Nanobody variants against a TtsA-like glycoside hydrolase

The target is a TtsA-like glycoside hydrolase family 108 domain-containing protein.

Target sequence: MSLTFDTAFDRLIGHEGKFTEDPKDRGNWTTGVIGKGQCKGTNYGISAMTYPDLDIRNLTLDQAKAIYKRDWWDRINADDLHPAIVFQVWDFAVNAGMGTAKRKLQKSVNVAEDGIIGPMTIKAIKKADLNDVLLKFNAAKLKHYTSLSNWQRYGKGWTNRTADQLLYAALDN

Starting nanobody, numbered sequentially rather than by an antibody scheme: QLQLVESGGGLVQAGGSMRLSCAASRNIEDLAVGWHRQAPGKQRELVAKILFGSTYYADSVKGRFTISRDNTKNTVYLQMNSLKVEDTAVYYCAAYVDFAADPYWGQGTQVTVSS

Computed backbone of the complex, before any changes:
């Protein structure tokens, strides 16, 4: 059984909001600093902070899908990892950053958290029980979110998304 | 924690070239990394940013500056060609480890372009 990118993208789009330009959201600014640069917004979860030269307002669904595959999905070592793990890492990566996601995967299998998913990390993942990896990854995700200074603004949404990811983990395991 | 150290700044004549380096204490391959600058009396501005294969440049530097990355050295470069006096500023490297958190900043390197 293989979870395809198309299925993963369909799941992700169900959680991502429509276009927003909220000036109080750091991600909507090209600089990543409120009040600096241009407030170009976020669309399909694609932010001006991450892609400051992109026409966020007029971004199409197909363009967003191409970005999610090229820059995020294809950068995860999907061929060596169980599809359920790939989806969980990818979903967290697009929301919190690729480096954070890879380090939390490493944390869930007790290897060095250097953000490099190399042979040692892959070996540890394959040796571990799949459900333990999925549960520990989501636990690390939740602890990460509660440690952030903007928890008050975003914590409810992050928690609901993590709950949905746990349901997907139970389906994909 | 991630540490960033800029180097390569200094004095250069207008029309000249200079390359800045931002060396990271660990792997930055999957991070967005940006170069910002702050001229005296001005606000800090984003000059260039790289994320994976995608790059961004401020209009004032397009065609003259090139951002690049060497993942084997955990280093991001800013190649600055055809320098102008208005490029004089302190240049800062920033890395975006978590989208919800503040970026990590380097200490800055001075670039002075003389006419």
């Amino acid at each position: 059984m293989s979870l395809t990118f198309d299925t993963a993208f369909d799941r992700l789009i169900g959680h991502e909001g429509k276009f927003t330009e909220d000036p109080k959201d750091r991600g909507n600014w090209t600089t990543g600093v409120i009040g600096k640069g241009q407030c170009k917004g976020t669309n399909y979860g694609i932010s001006a902070m991450t892609y400051p030269d992109l026409d966020i307002r007029n971004l199409t669904l197909d363009q967003a899908k191409a970005i999610y595959k090229r820059d995020w999905w294809d950068r995860i070592n999907a061929d060596d990892l169980h599809p359920a793990i790939v989806f969980q890492v990818w979903d967290f990566a697009v929301n919190a950053g690729m480096g954070t996601a890879k380090r939390k995967l490493q944390k869930s299998v007790n290897v060095a958290e250097d953000g490099i998913i190399g042979p040692m990390t892959i070996k540890a993942i394959k040796k571990a029980d799949l459900n333990d990896v999925l549960l520990k990854f989501n636990a690390a995700k939740l602890k990460h979110y509660t440690s952030l200074s903007n928890w008050q603004r975003y914590g409810k949404g992050w928690t609901n998304r993590t709950a949905d990811q746990l349901l997907y983990a139970a389906l994909d395991n | 924690q991630l540490q960033l150290v800029e180097s390569g700044g200094g004095l250069v004549q207008a029309g000249g070239s200079m390359r800045l380096s931002c060396a990271a204490s660990r792997n930055i391959e999957d991070l967005a990394v940006g170069w910002h600058r702050q001229a005296p009396g001005k606000q800090r501005e984003l000059v260039a940013k790289i994320l994976f294969g995608s790059t961004y440049y401020a209009d004032s530097v397009k065609g003259r500056f090139t951002i690049s990355r060497d993942n084997t050295k955990n280093t991001v470069y800013l190649q600055m060609n055809s320098l102008k006096v208005e490029d004089t500023a302190v240049y800062y490297c920033a890395a975006y480890v978590d989208f919800a958190a503040d970026p990590y900043w380097g200490q800055g390197t001075q670039v002075t372009v003389s006419s």

All structures and effects on binding described here are computed predictions, not laboratory measurements.

What does A100N do to the starting nanobody, whose CDR3 residue Ala100 touches the target's Trp158 and hydrogen-bonds through its backbone to target Asn150? It is expected to enhance affinity greatly, and this mutant becomes the template for further edits. Asn100 lacks that bond here but lies against both Leu148 and Trp158 of the target, so the larger side chain probably fills space that alanine leaves empty.

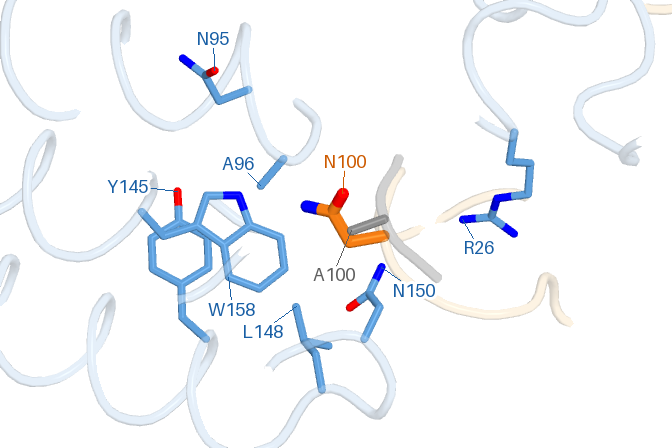
A100N near target Leu148, Asn150 and Trp158, with the old side chain gray, the new one orange and target residues blue. Dashes in these pictures mark polar contacts in a single prediction; the text goes by what most predictions agree on, which may be fewer bonds.

How does F99V/A101Q fare in CDR3, where Phe99 sits among the target's Met49, Trp72, Ala96 and Gly97, and the Ala101 backbone bonds to target Arg26? It is a poorer predicted binder. Val99 touches only Met49 and loses backbone bonds to target Arg26 and Ala96, while Gln101 keeps its bond and reaches target Leu148. Losing the ring is the likelier cause, though the edits are not separated.

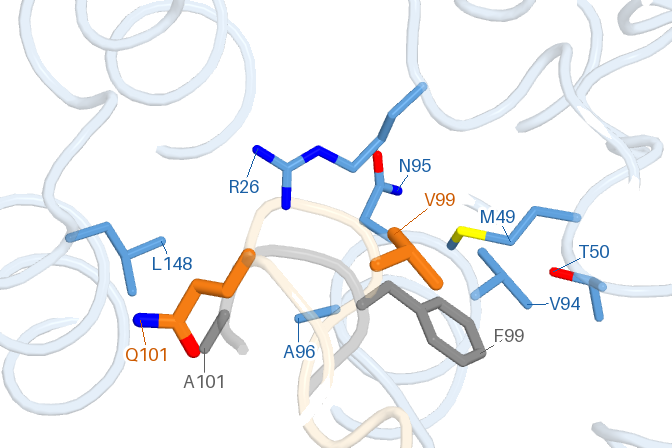
F99V/A101Q with target Arg26, Met49, Ala96 and Leu148.

What happens with F52V, at a CDR2 phenylalanine resting on the target's Asp71, Trp72 and Arg75? The edit is predicted to destabilize the complex. Val52 retains only the Arg75 contact and seems too short to span this helical patch.

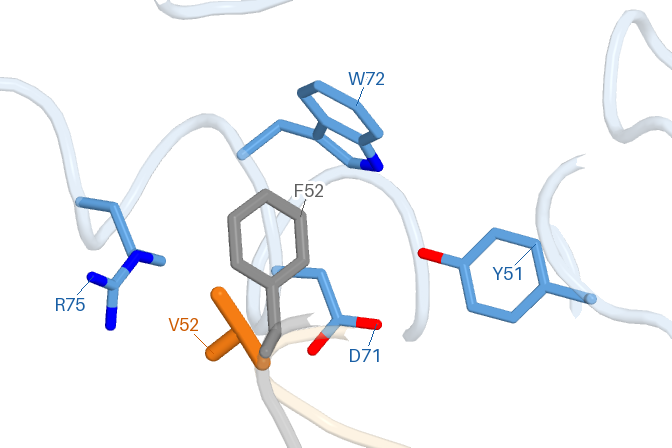
F52V with target Asp71, Trp72 and Arg75.

Does D102E matter, when Asp102 in CDR3 grazes the target's Arg26? Predicted affinity is about the same, and the template stays. Glu102 finds no lasting partner, suggesting that neither acid contributes much.

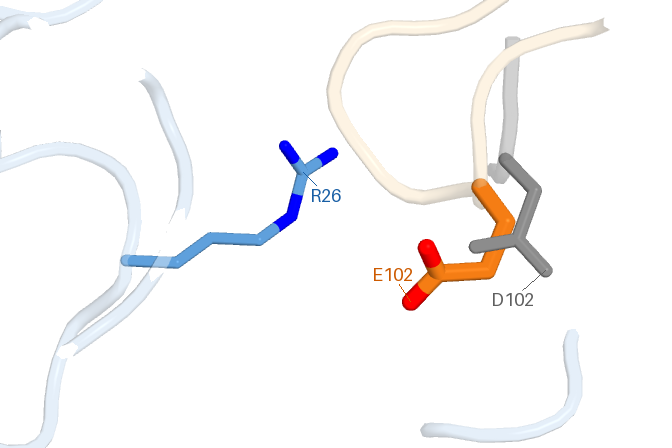
D102E beside target Arg26.

What if F52Q offers the target's Asp71, Trp72 and Arg75 an amide in place of the ring? This is expected to reduce affinity. Gln52 touches only Arg75 despite being longer than valine, so a broad, flat surface probably matters as well as reach.

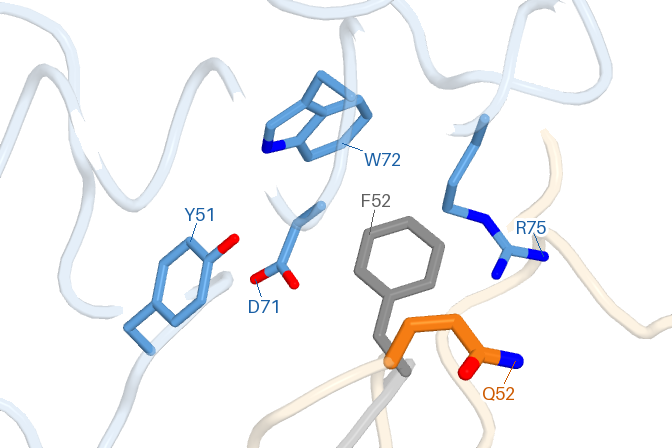
F52Q with target Asp71, Trp72 and Arg75.

What comes of K49V, at a CDR2 lysine that hydrogen-bonds to the backbone of the target's Met49? The mutant is a poorer predicted binder. Val49 makes no steady contact, presumably because it has neither the length nor the donor group to engage a backbone carbonyl.

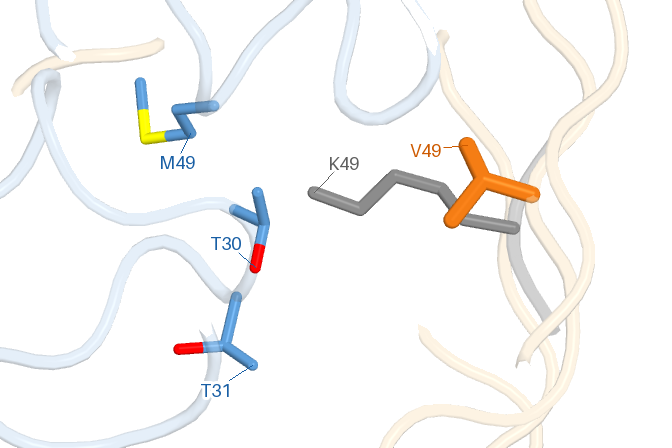
K49V with target Thr30, Thr31 and Met49.

How about D30Y/F99H, which changes both the ring beside the target's Trp72 and a CDR1 aspartate that forms salt bridges with target Arg75 and Lys102? The pair is predicted to destabilize the complex severely. The nanobody can no longer be placed reliably, so its new contacts are unknown. Losing the charge and installing a smaller, more polar ring may both contribute.

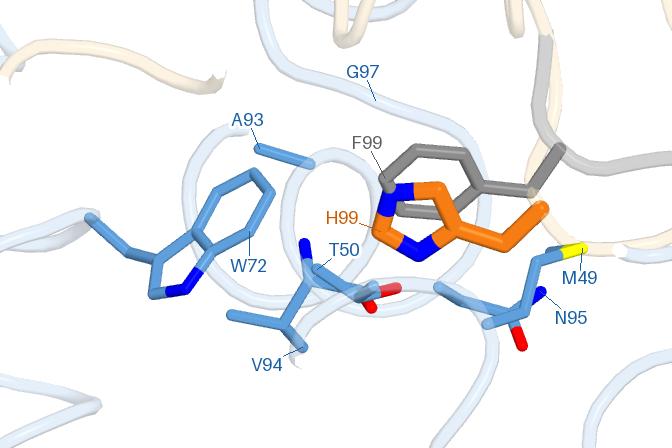
F99H with target Met49, Trp72 and Gly97.

What does Y56Q do in CDR2, where Tyr56 leans on the target's Pro52? It is expected to reduce affinity. Gln56 touches target Pro52 and Asp53, and hydrogen bonds appear elsewhere, though framework Leu46 loses target Thr31. These contacts do not clearly explain the result, but an aromatic face may suit proline better than an amide does.

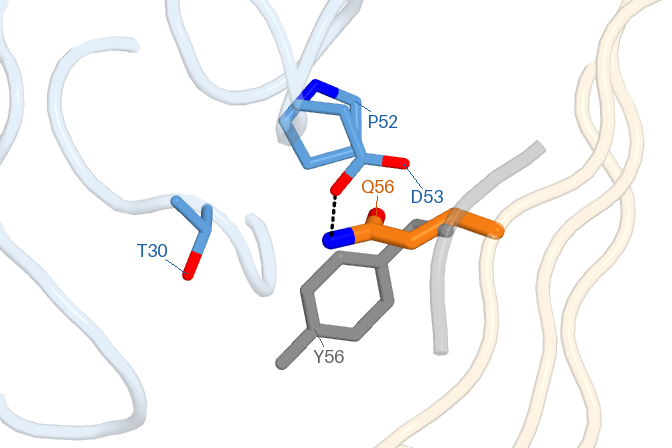
Y56Q with target Thr30, Pro52 and Asp53.

What follows from Y96L/A101S in CDR3, where Tyr96 has no steady partner and the Ala101 backbone bonds to the target's Arg26? Predicted stability hardly changes, and neither edit is kept. Leu96 brushes that arginine, Ser101 preserves the bond, and the nanobody's Lys49 gains a bond to the backbone of target Thr30. These shifts apparently add up to little.

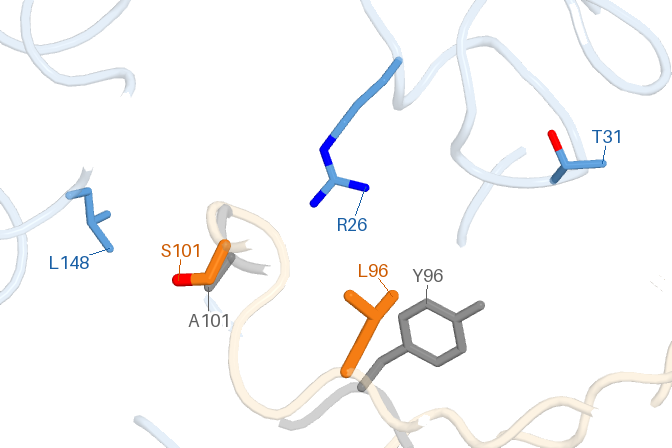
Y96L/A101S with target Arg26, Thr31 and Leu148.

And A101S alone, at that same contact with the target's Arg26? It is a comparable predicted binder, so the template stands. Ser101 only skims target Arg26 and Leu148, suggesting that its hydroxyl adds little.

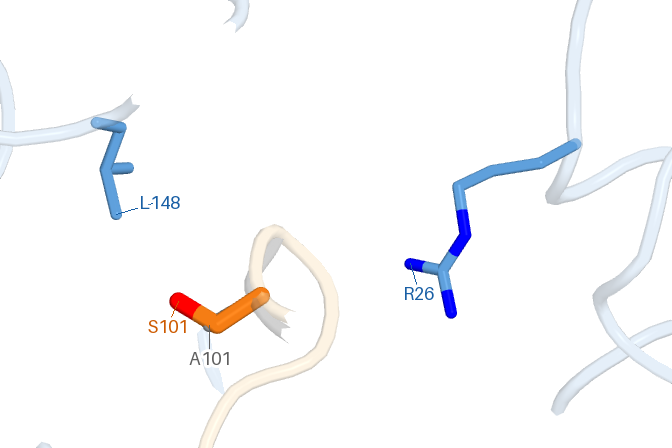
A101S with target Arg26 and Leu148.

How does R26E/V97W fare, when the nanobody's own Arg26 in CDR1 has no steady contact and its Val97 backbone in CDR3 bonds to the target's Thr100? Affinity is expected to stay much the same, and the edits are dropped. Trp97 keeps the bond and lies against target Arg103, which Glu26 lightly touches and the nanobody's Asn27 backbone now hydrogen-bonds. Extra contacts need not mean tighter predicted binding.

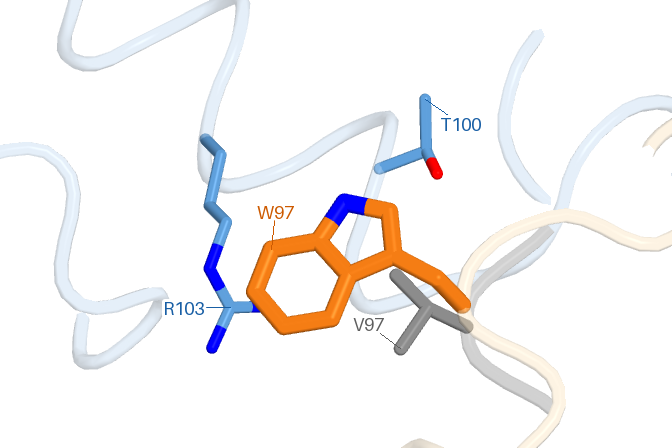
V97W with target Thr100 and Arg103.

What does L31D do, at a CDR1 leucine that grazes the target's Gly99? It is predicted to stabilize the complex and joins A100N in the template. Asp31 forms a salt bridge with target Arg103, while the nanobody's Phe52 reaches target Met98 and its Lys62 pairs with target Asp53. An acid likely suits this basic stretch of helix better than a little-used leucine.

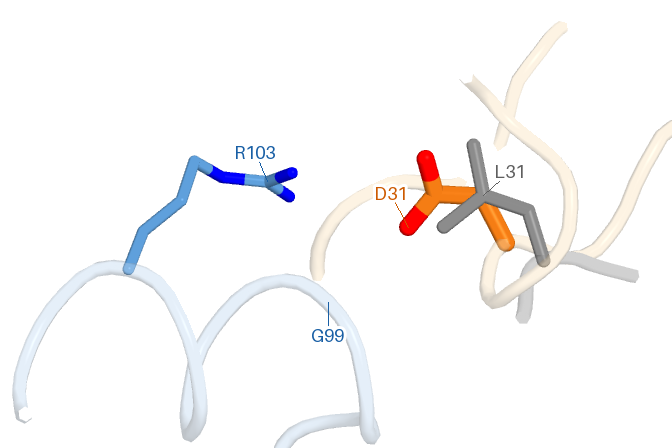
L31D with target Gly99 and Arg103.

What if F99Y adds a hydroxyl to the ring lying among the target's Met49, Trp72, Ala96 and Gly97? Predicted affinity is essentially unchanged, and phenylalanine stays. Tyr99 loses Met49 but keeps the other contacts and the backbone bonds, although the nanobody's Lys62 salt bridge disappears. The site seems to accept either six-membered ring.

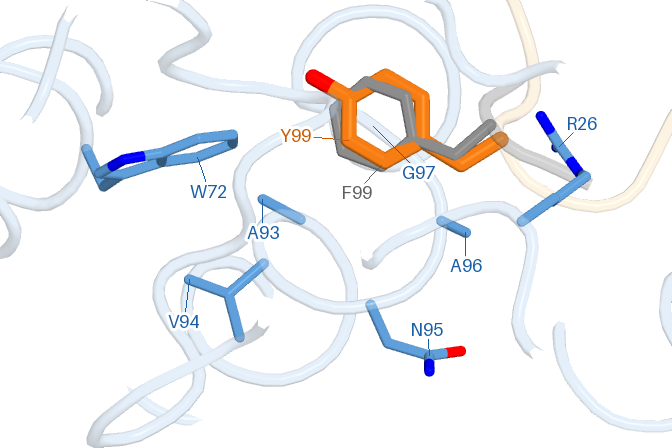
F99Y with target Arg26, Trp72, Ala96 and Gly97.

How does F52P fare, now that Phe52 covers the target's Asp71, Trp72, Arg75 and Met98? It gives a poorer predicted binder. Like valine and glutamine, proline holds only Arg75, which again points to lost aromatic packing.

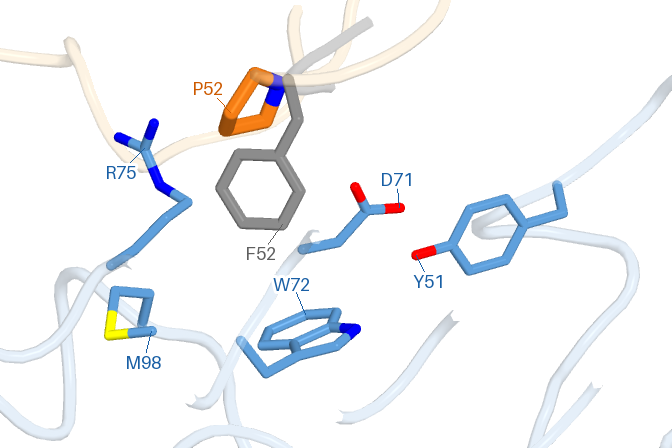
F52P with target Asp71, Trp72, Arg75 and Met98.

What about D30T/T55I, where Asp30 pairs with the target's Arg75 and Lys102 and Thr55 in CDR2 has no lasting contact? These edits are expected to reduce affinity. Thr30 still touches target Met98 and gains a backbone bond to target Gly99, but the salt bridges vanish. Ile55 stays clear of the target, making the lost charge the likelier, though unproven, cause.

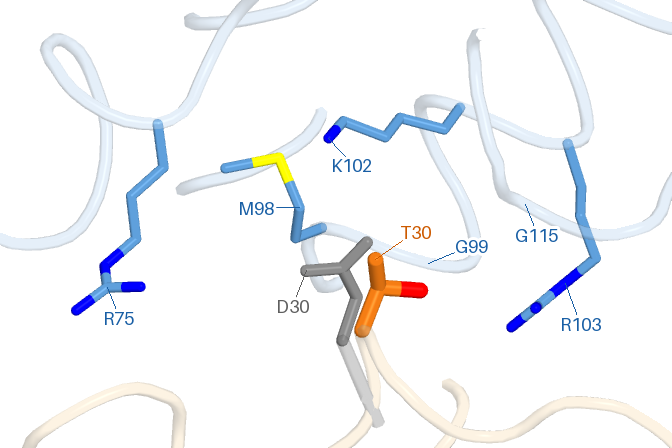
D30T with target Arg75, Met98, Gly99 and Lys102.

What does D31Y/A32F do in CDR1, where Asp31 pairs with the target's Arg103 and Ala32 has no steady partner? The complex is predicted to be about as stable, and the template is retained. Tyr31 gives up the salt bridge and rests on target Gly99, while Phe32 meets target Met49 and Thr50. New packing may offset the lost charge, though several contacts shift elsewhere too.

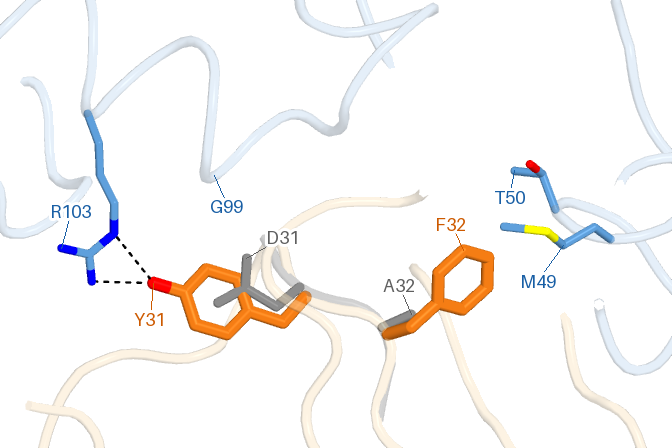
D31Y/A32F with target Met49, Thr50, Gly99 and Arg103.

What comes of A32Q/Y96L, at CDR1 and CDR3 positions that both lack steady target contacts? The mutant is a better predicted binder and becomes the template. Gln32 hydrogen-bonds to the backbone of the target's Met49, Leu96 packs against that methionine, and the nanobody's Leu51 and Phe99 gain contact with target Thr50. Y96L makes little difference alongside A101S on the earlier template, so Gln32 or the combination may be responsible, but neither edit is tested alone.

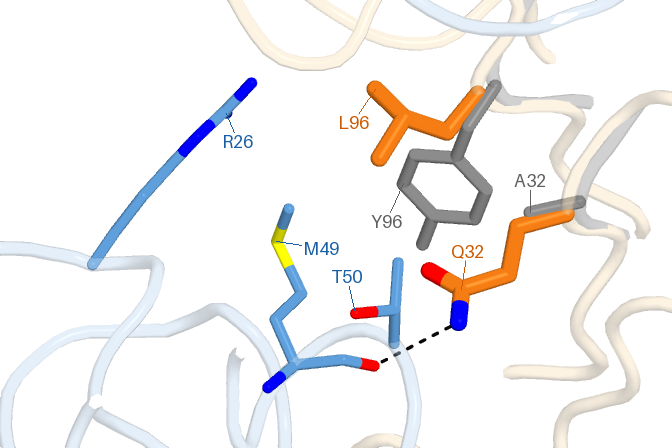
A32Q/Y96L with target Arg26, Met49 and Thr50.

The best design overall carries L31D/A32Q/Y96L/A100N. It is a far better predicted binder than the start, with a confidently modelled interface.

Final sequence: QLQLVESGGGLVQAGGSMRLSCAASRNIEDDQVGWHRQAPGKQRELVAKILFGSTYYADSVKGRFTISRDNTKNTVYLQMNSLKVEDTAVYYCAALVDFNADPYWGQGTQVTVSS

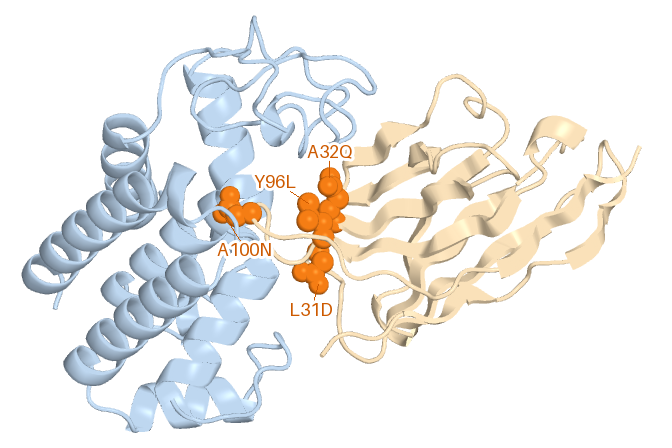
The final complex, with the target pale blue, the nanobody pale orange and the side chains of L31D/A32Q/Y96L/A100N as orange spheres.

What, then, does this target want from a binder? The predictions favor aromatic rings on the nanobody: phenylalanine at 52 and phenylalanine or tyrosine at 99, both against the target's Trp72, and tyrosine at 56 against target Pro52. They favor aspartates at 30 and 31, facing the target's Arg75, Lys102 and Arg103. Asparagine in place of alanine at 100, beside target Trp158, brings the largest predicted gain. Around the target's Met49, they favor the nanobody's Lys49 as a hydrogen-bond donor, together with the pair of Gln32 and Leu96.

The predictions disfavor valine, glutamine or proline at nanobody position 52, glutamine at 56 and valine at 49, as well as the paired edits that remove the acid at 30 or put valine or histidine at 99. Conservative edits at 101 and 102, and the R26E/V97W pair, offer little predicted benefit.